# Side-chain chemistry at a nanobody interface with a bacterial DUF985 protein

The site on this bacterial DUF985 domain-containing protein mixes hydrophobic side chains with charged residues and exposed backbone. A nanobody binding here has to bury nonpolar surface while giving partners to the polar groups it shields from water. All structures and binding effects described here are computed predictions rather than laboratory measurements.

Target sequence: MTKNDWITQLRLEPHPVEGGYFRRAYQSDYLCDDVPYAKTARRLMTSIFYMLTDDSPIGYLHVNHADIMHYFHAGSPLRYLIVHPDGQLQRARLGANPAAGEQLQLLVKGGCWKTAILDAGQFSLLSEAVSPGFQYSDMALITGQELQTRFPALWPELKNYTKEPHDA

Starting nanobody: QVQLQESGGGLVQAGGSLRLSCAASGSSFRYSSTGWYRQAPGKQRELLASIEYDGDSDYADSVKDRFTISRDNAKNTVYLQINSLKPEDTAVYYCNSYRLTPGGRTEDYWGQGTQVTVSS

In silico complex, binder last:
Amino acid sequence: MTKNDWITQLRLEPHPVEGGYFRRAYQSDYLCDDVPYAKTARRLMTSIFYMLTDDSPIGYLHVNHADIMHYFHAGSPLRYLIVHPDGQLQRARLGANPAAGEQLQLLVKGGCWKTAILDAGQFSLLSEAVSPGFQYSDMALITGQELQTRFPALWPELKNYTKEPHDA
Amino acid sequence: QVQLQESGGGLVQAGGSLRLSCAASGSSFRYSSTGWYRQAPGKQRELLASIEYDGDSDYADSVKDRFTISRDNAKNTVYLQINSLKPEDTAVYYCNSYRLTPGGRTEDYWGQGTQVTVSS
């Protein structure tokens, strides 16, 4: 299946915030009222299909309150860069080949900043499961200025993976 | 800083309708969660409805059949349509906006409120 076949079959849309393509695949009907960071209830879980492509190769650097589990499906491996709250940088690859050090599943815990990069190939297809369920109010992009101020040692490597908010 | 301004309140007879507006100005309103609350004299402020950037919304059981929240991102405005109004809906109605910041802290802003008074 080609990049365009996947976009058509899964009815993927450009992601309005992070880059790449996505579609919400599931959201729980059950709500949880007791989420410490939230003013309103959260779904117990949400999930999306997510796809990076040669024409949209960066899932831009952002933080989420909730944990995100990433599940590889098809295409080229993805390079993940994950900044922990203490400033340590974790490097991982999501992909189909454990012998090459690629993970089929990758957890990014809430409170970490992550970016994903397609270095080669036409596409990488994955799912993300988020619990408590995803809302845009629980995520934030980091600007280049904020990255340089908060994580100056990481700036040279991460500067190209930041995205300015539209109304910033 | 985000500044929120409610409008659309007023005096209305029981059974009537109003459309409340929450207009945002200032820094970033994008990706914020917006909630409508109300507070009657001597009572605690209660959440009525909330809406996310992508339109995902939720309602308190007490109002879900009569109230509708919607959002116009181009105008940075969130609306609350309040129908079949009852005298017990009399309150000051507030909008709230909040979001996670890049630094991992939540920013939280309230409007000044708009009075809704429902006469019998």

Numbering is sequential along each chain, with no antibody scheme. All edits are to the binder, and each step is compared with the parent sequence, the best design so far.

## 1. R30→K

Binder R30, in CDR1, rests against target D167. In silico, R30→K should not appreciably alter affinity, and the parent sequence stays. The lysine meets target H166 instead, suggesting that either long cation is acceptable here.

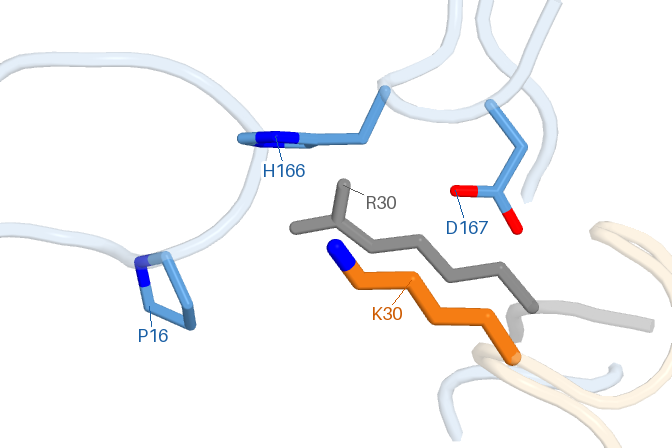
R30→K near target P16, H166 and D167, with the old side chain gray, the new one orange and target residues blue. Each close-up shows one of several predicted models, with close polar atoms joined by dashes; the text goes by what most predictions agree on, which may be fewer bonds.

## 2. Y31→V

Binder Y31, in CDR1, contacts target V17 and shares a backbone hydrogen bond with target S137. Y31→V leaves predicted binding about the same and is not kept. Valine lacks that bond but touches target V17 and Y136, so nonpolar contact may compensate.

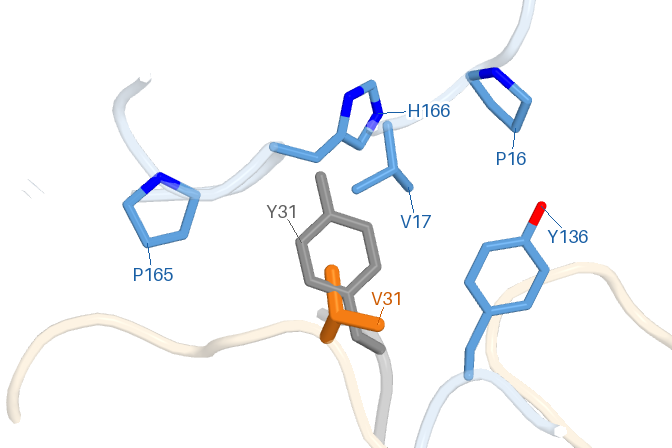
Y31→V near target P16, V17 and Y136.

## 3. Y98→V

Binder Y98, in CDR3, lies against target K39 and S137. Computed scoring places Y98→V about level with the parent sequence, which stays. Valine retains only the contact with target K39, implying that the ring contributes little overall.

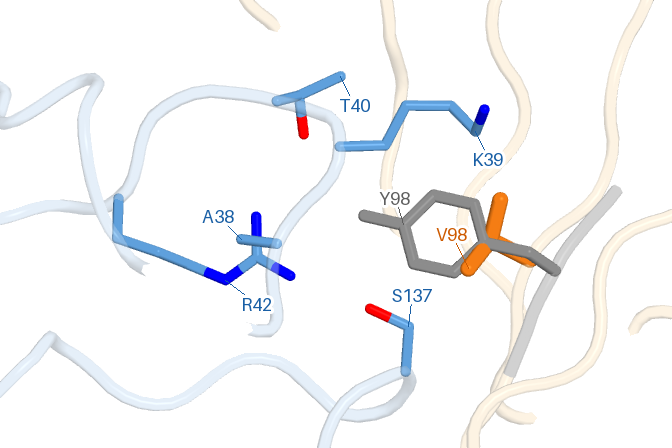
Y98→V near target K39, T40 and S137.

## 4. Y31→M

Methionine replaces binder Y31, the neighbor of target V17 and backbone partner of target S137. In silico, affinity should hardly change, and the edit is dropped. Methionine touches target V17 and M139 without the backbone bond. As with valine, a nonpolar side chain appears sufficient.

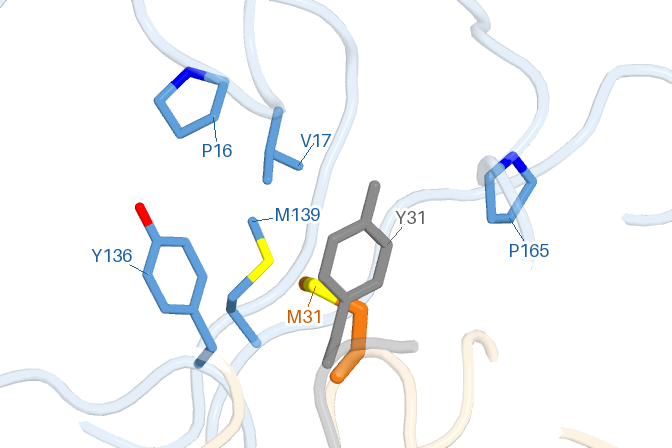
Y31→M near target V17, Y136 and M139.

## 5. D58→W and Y98→S

Binder D58, in CDR2, only grazes target L31 and A41, while binder Y98 contacts target K39 and S137. Together, D58→W and Y98→S make predicted binding stronger, and both enter the parent sequence.

Tryptophan settles against target T40, while serine just brushes target S137. The indole may bury surface that aspartate cannot, but neither edit is tested alone.

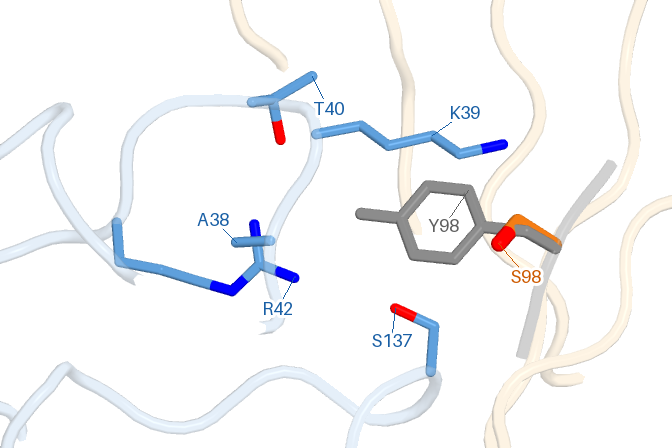
Y98→S near target K39, T40 and S137.

## 6. S28→L, F29→W and Y31→R

In CDR1, binder S28 now skims target D167, binder F29 has no stable target contact, and binder Y31 lies against target V17 and Y136. Computed scoring places S28→L, F29→W and Y31→R together below the parent sequence, and they are discarded.

Neither leucine nor tryptophan engages the target, arginine touches it only faintly, and binder D54 leaves target Y136. Lost nonpolar packing at binder position 31 is one plausible cause.

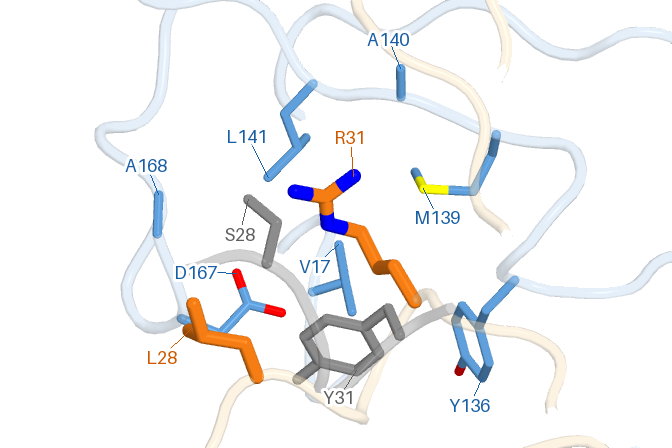
Y31→R and S28→L near target V17, Y136, M139 and D167.

## 7. D54→W

Binder D54, in CDR2, sits against target Y136. In silico, D54→W should lower affinity sharply, and it is rejected.

Tryptophan reaches target F134 and Y136, but binder E52 loses its hydrogen bonds to the backbone of target Y136 and S137. Binder W58 also shifts from target T40 to L31. The bulky ring probably displaces CDR2, at a cost its added contact cannot repay.

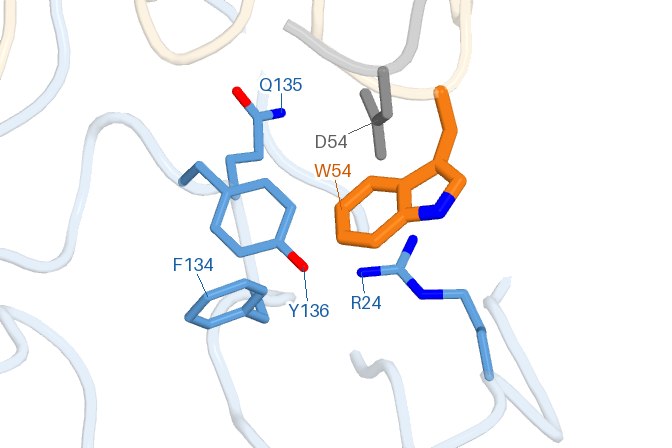
D54→W near target R24, F134 and Y136.

## 8. S28→A, S98→T and G104→K

These positions make only glancing contacts: binder S28 with target D167, binder S98 with target S137, and binder G104, in CDR3, with target H65 and W113. S28→A, S98→T and G104→K make predicted binding weaker and are not kept.

Alanine and threonine remain peripheral, while lysine hydrogen-bonds to the backbone of target G111. Binder P102 loses its bond to target W113 and contact with target I142, and binder W58 leaves target T40. These losses may outweigh the new bond, though no single edit can be blamed.

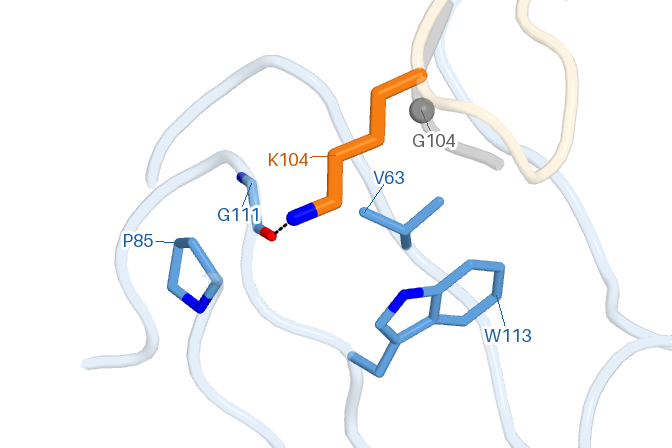
G104→K near target V63, G111 and W113.

## 9. Y31→E, D54→E and D56→R

Binder Y31 contacts target V17 and Y136, binder D54 meets that same tyrosine, and binder D56, in CDR2, forms a salt bridge with target R43. Computed scoring places Y31→E, D54→E and D56→R together far below the parent sequence, which stays.

Both glutamates largely disengage, arginine brings positive charge close to target R43, and binder E52 loses its hydrogen bonds to target Y136 and S137. Repulsion and lost packing probably both contribute.

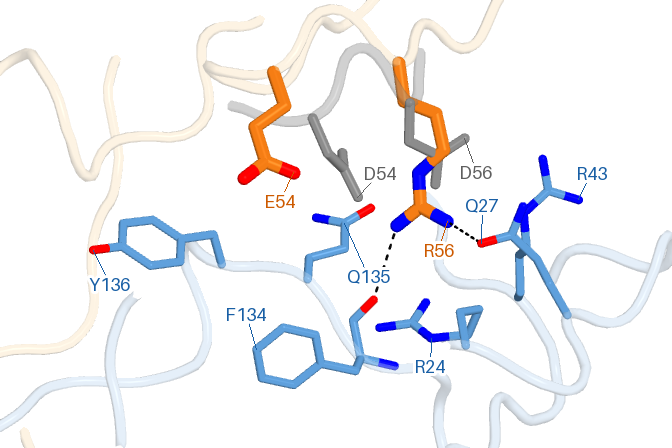
D56→R and D54→E near target R24, R43 and Y136.

## 10. R99→V, L100→M and D108→N

In CDR3, binder R99 brushes target S137 and M139, and binder D108 pairs with target K39. Binder L100 nestles among target V63, N64, H65, D138 and M139, with a backbone hydrogen bond to target S137. In silico, R99→V, L100→M and D108→N should lower affinity, and they are dropped.

Valine stays marginal, and methionine preserves leucine's contacts while adding target A140. Asparagine still touches target K39 but cannot form a salt bridge. That loss may explain the result, along with the broken bonds between binder E52 and the target backbone.

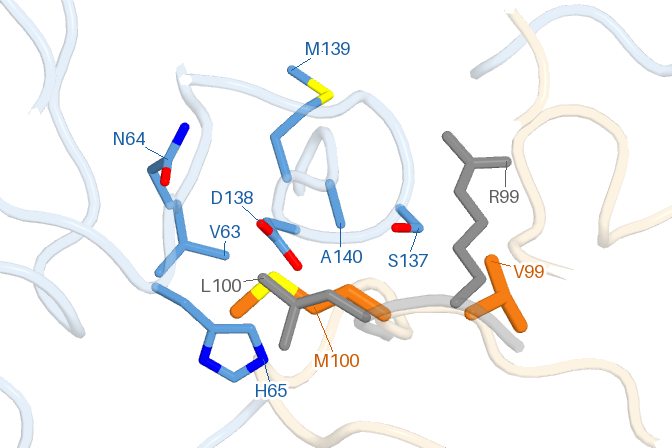
L100→M and R99→V near target H65, S137, M139 and A140.

## 11. Y31→R

Arginine alone replaces binder Y31, which lies against target V17 and Y136. The edit makes predicted binding weaker and is rejected.

Arginine hydrogen-bonds to the backbone of target M139 and touches target D167, abandoning the tyrosine's partners. Binder E52 loses its bonds to the target backbone, and binder D54 leaves target Y136. Given the earlier tolerance of valine and methionine, this patch appears to prefer nonpolar surface to charge.

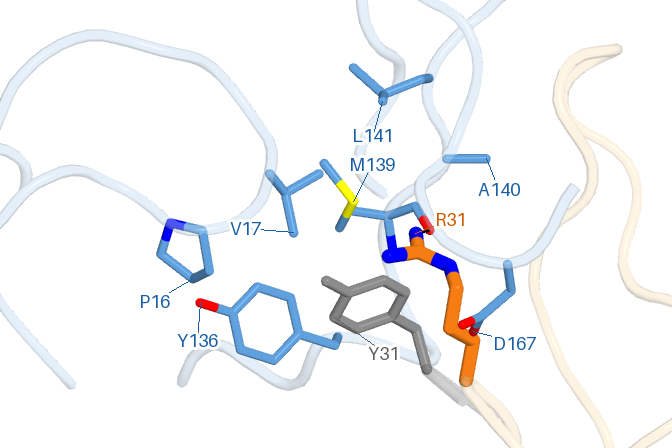
Y31→R near target V17, Y136, M139 and D167.

## 12. S27→T

Binder S27, in CDR1, lightly touches target D167. Computed scoring places S27→T below the parent sequence, so serine stays.

Threonine has no lasting target contact. Binder E52 again loses its bonds to the target backbone, and binder D54 its contact with target Y136. The local contacts do not explain why so small an edit has this effect.

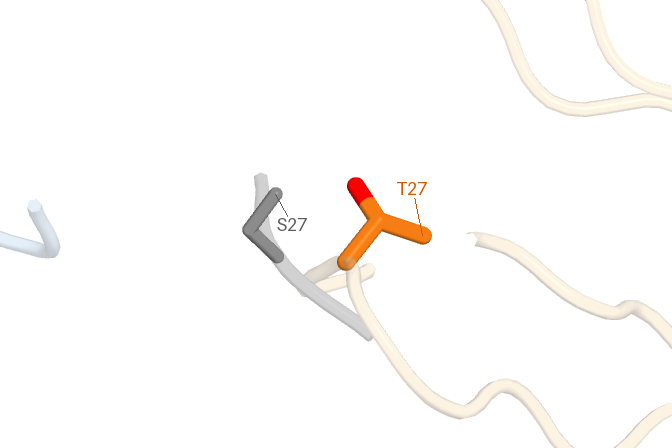
S27→T, with the old binder laid onto the new pose and no target residue close enough to draw.

## 13. S33→Y

Binder S33, in CDR1, just reaches target S137. In silico, S33→Y should lower affinity, and it is discarded.

The new ring meets target K39 and T40, but binder W58 loses target T40 and binder Y31 loses target Y136. Tyrosine may compete for surface that the binder already covers.

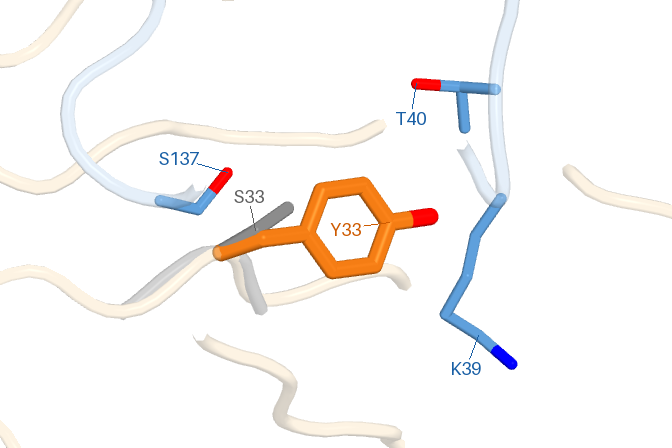
S33→Y near target K39, T40 and S137.

## 14. S28→G, Y31→F and S33→A

Binder S28 and S33 graze target D167 and S137, respectively, while binder Y31 contacts target V17 and Y136. S28→G, Y31→F and S33→A make predicted binding stronger, and all are carried forward.

Phenylalanine keeps the tyrosine's partners, adds target P16 and restores the backbone hydrogen bond with target S137. Glycine has no stable contact, alanine remains marginal, and binder framework residue L47 gains target K39. Removing the ring hydroxyl may permit a closer fit, although the other edits could help by reshaping the loop.

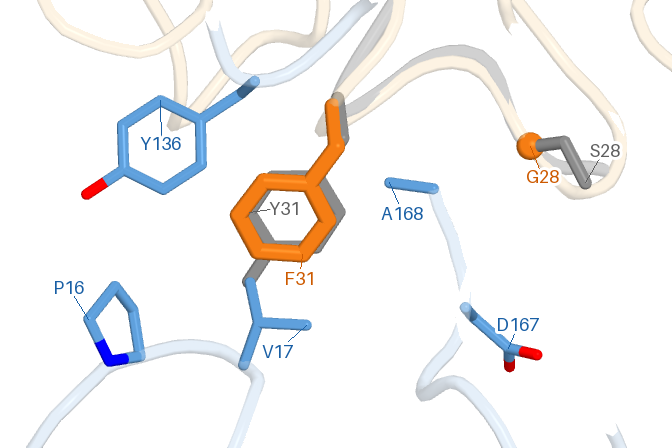
Y31→F and S28→G near target P16, V17, Y136 and D167.

## 15. G104→F

Binder G104 now only skims target H65. Computed scoring places G104→F above the parent sequence, and it is kept.

Phenylalanine covers target V63, H65 and G111. Binder L100 trades target V63 and N64 for A140, while binder P102 exchanges its hydrogen bond to target W113 for packing. This isolated edit probably helps by burying surface that glycine leaves open.

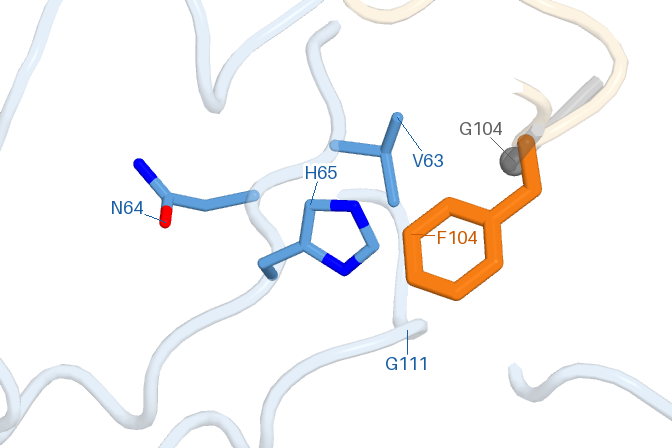
G104→F near target V63, N64, H65 and G111.

## The resulting design and the target's preferences

The best design carries S28→G, Y31→F, S33→A, D58→W, Y98→S and G104→F. Its predicted binding is far better than that of the start, and its interface is modelled with confidence.

Final nanobody: QVQLQESGGGLVQAGGSLRLSCAASGSGFRFSATGWYRQAPGKQRELLASIEYDGDSWYADSVKDRFTISRDNAKNTVYLQINSLKPEDTAVYYCNSSRLTPGFRTEDYWGQGTQVTVSS

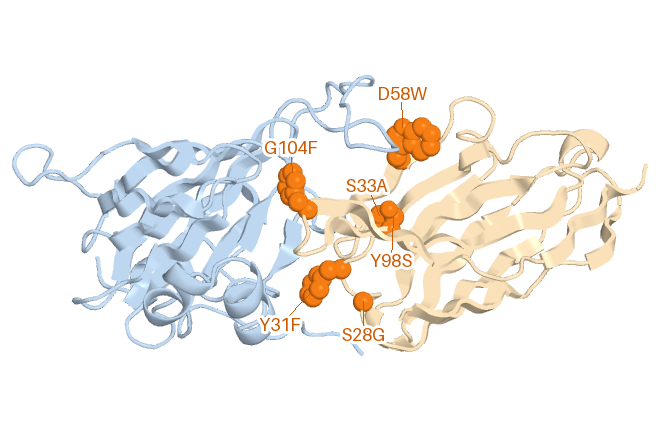
The final complex, with the target pale blue, the binder pale orange and side chains that differ from the start as orange spheres.

The predictions favor nonpolar side chains around a preserved polar center. Binder F31 covers target P16, V17 and Y136, binder W58 covers target T40 and A41, and binder L100 and F104 share the surface around target H65. Among the retained edits, only G104→F shows a benefit in isolation.

At the center, the favored designs keep binder E52 hydrogen-bonded to target Y136 and S137, with the compact binder D54 alongside. They also retain acidic binder D56 and D108 opposite target R43 and K39. Small side chains suffice at binder positions 28, 33 and 98.

The predictions disfavor arginine at binder position 31 and large aromatics at 33 or 54. Combined edits also caution against reversing or removing the salt-bridging charges. Above all, the models favor adding contact where it leaves binder E52 bonded to the target backbone.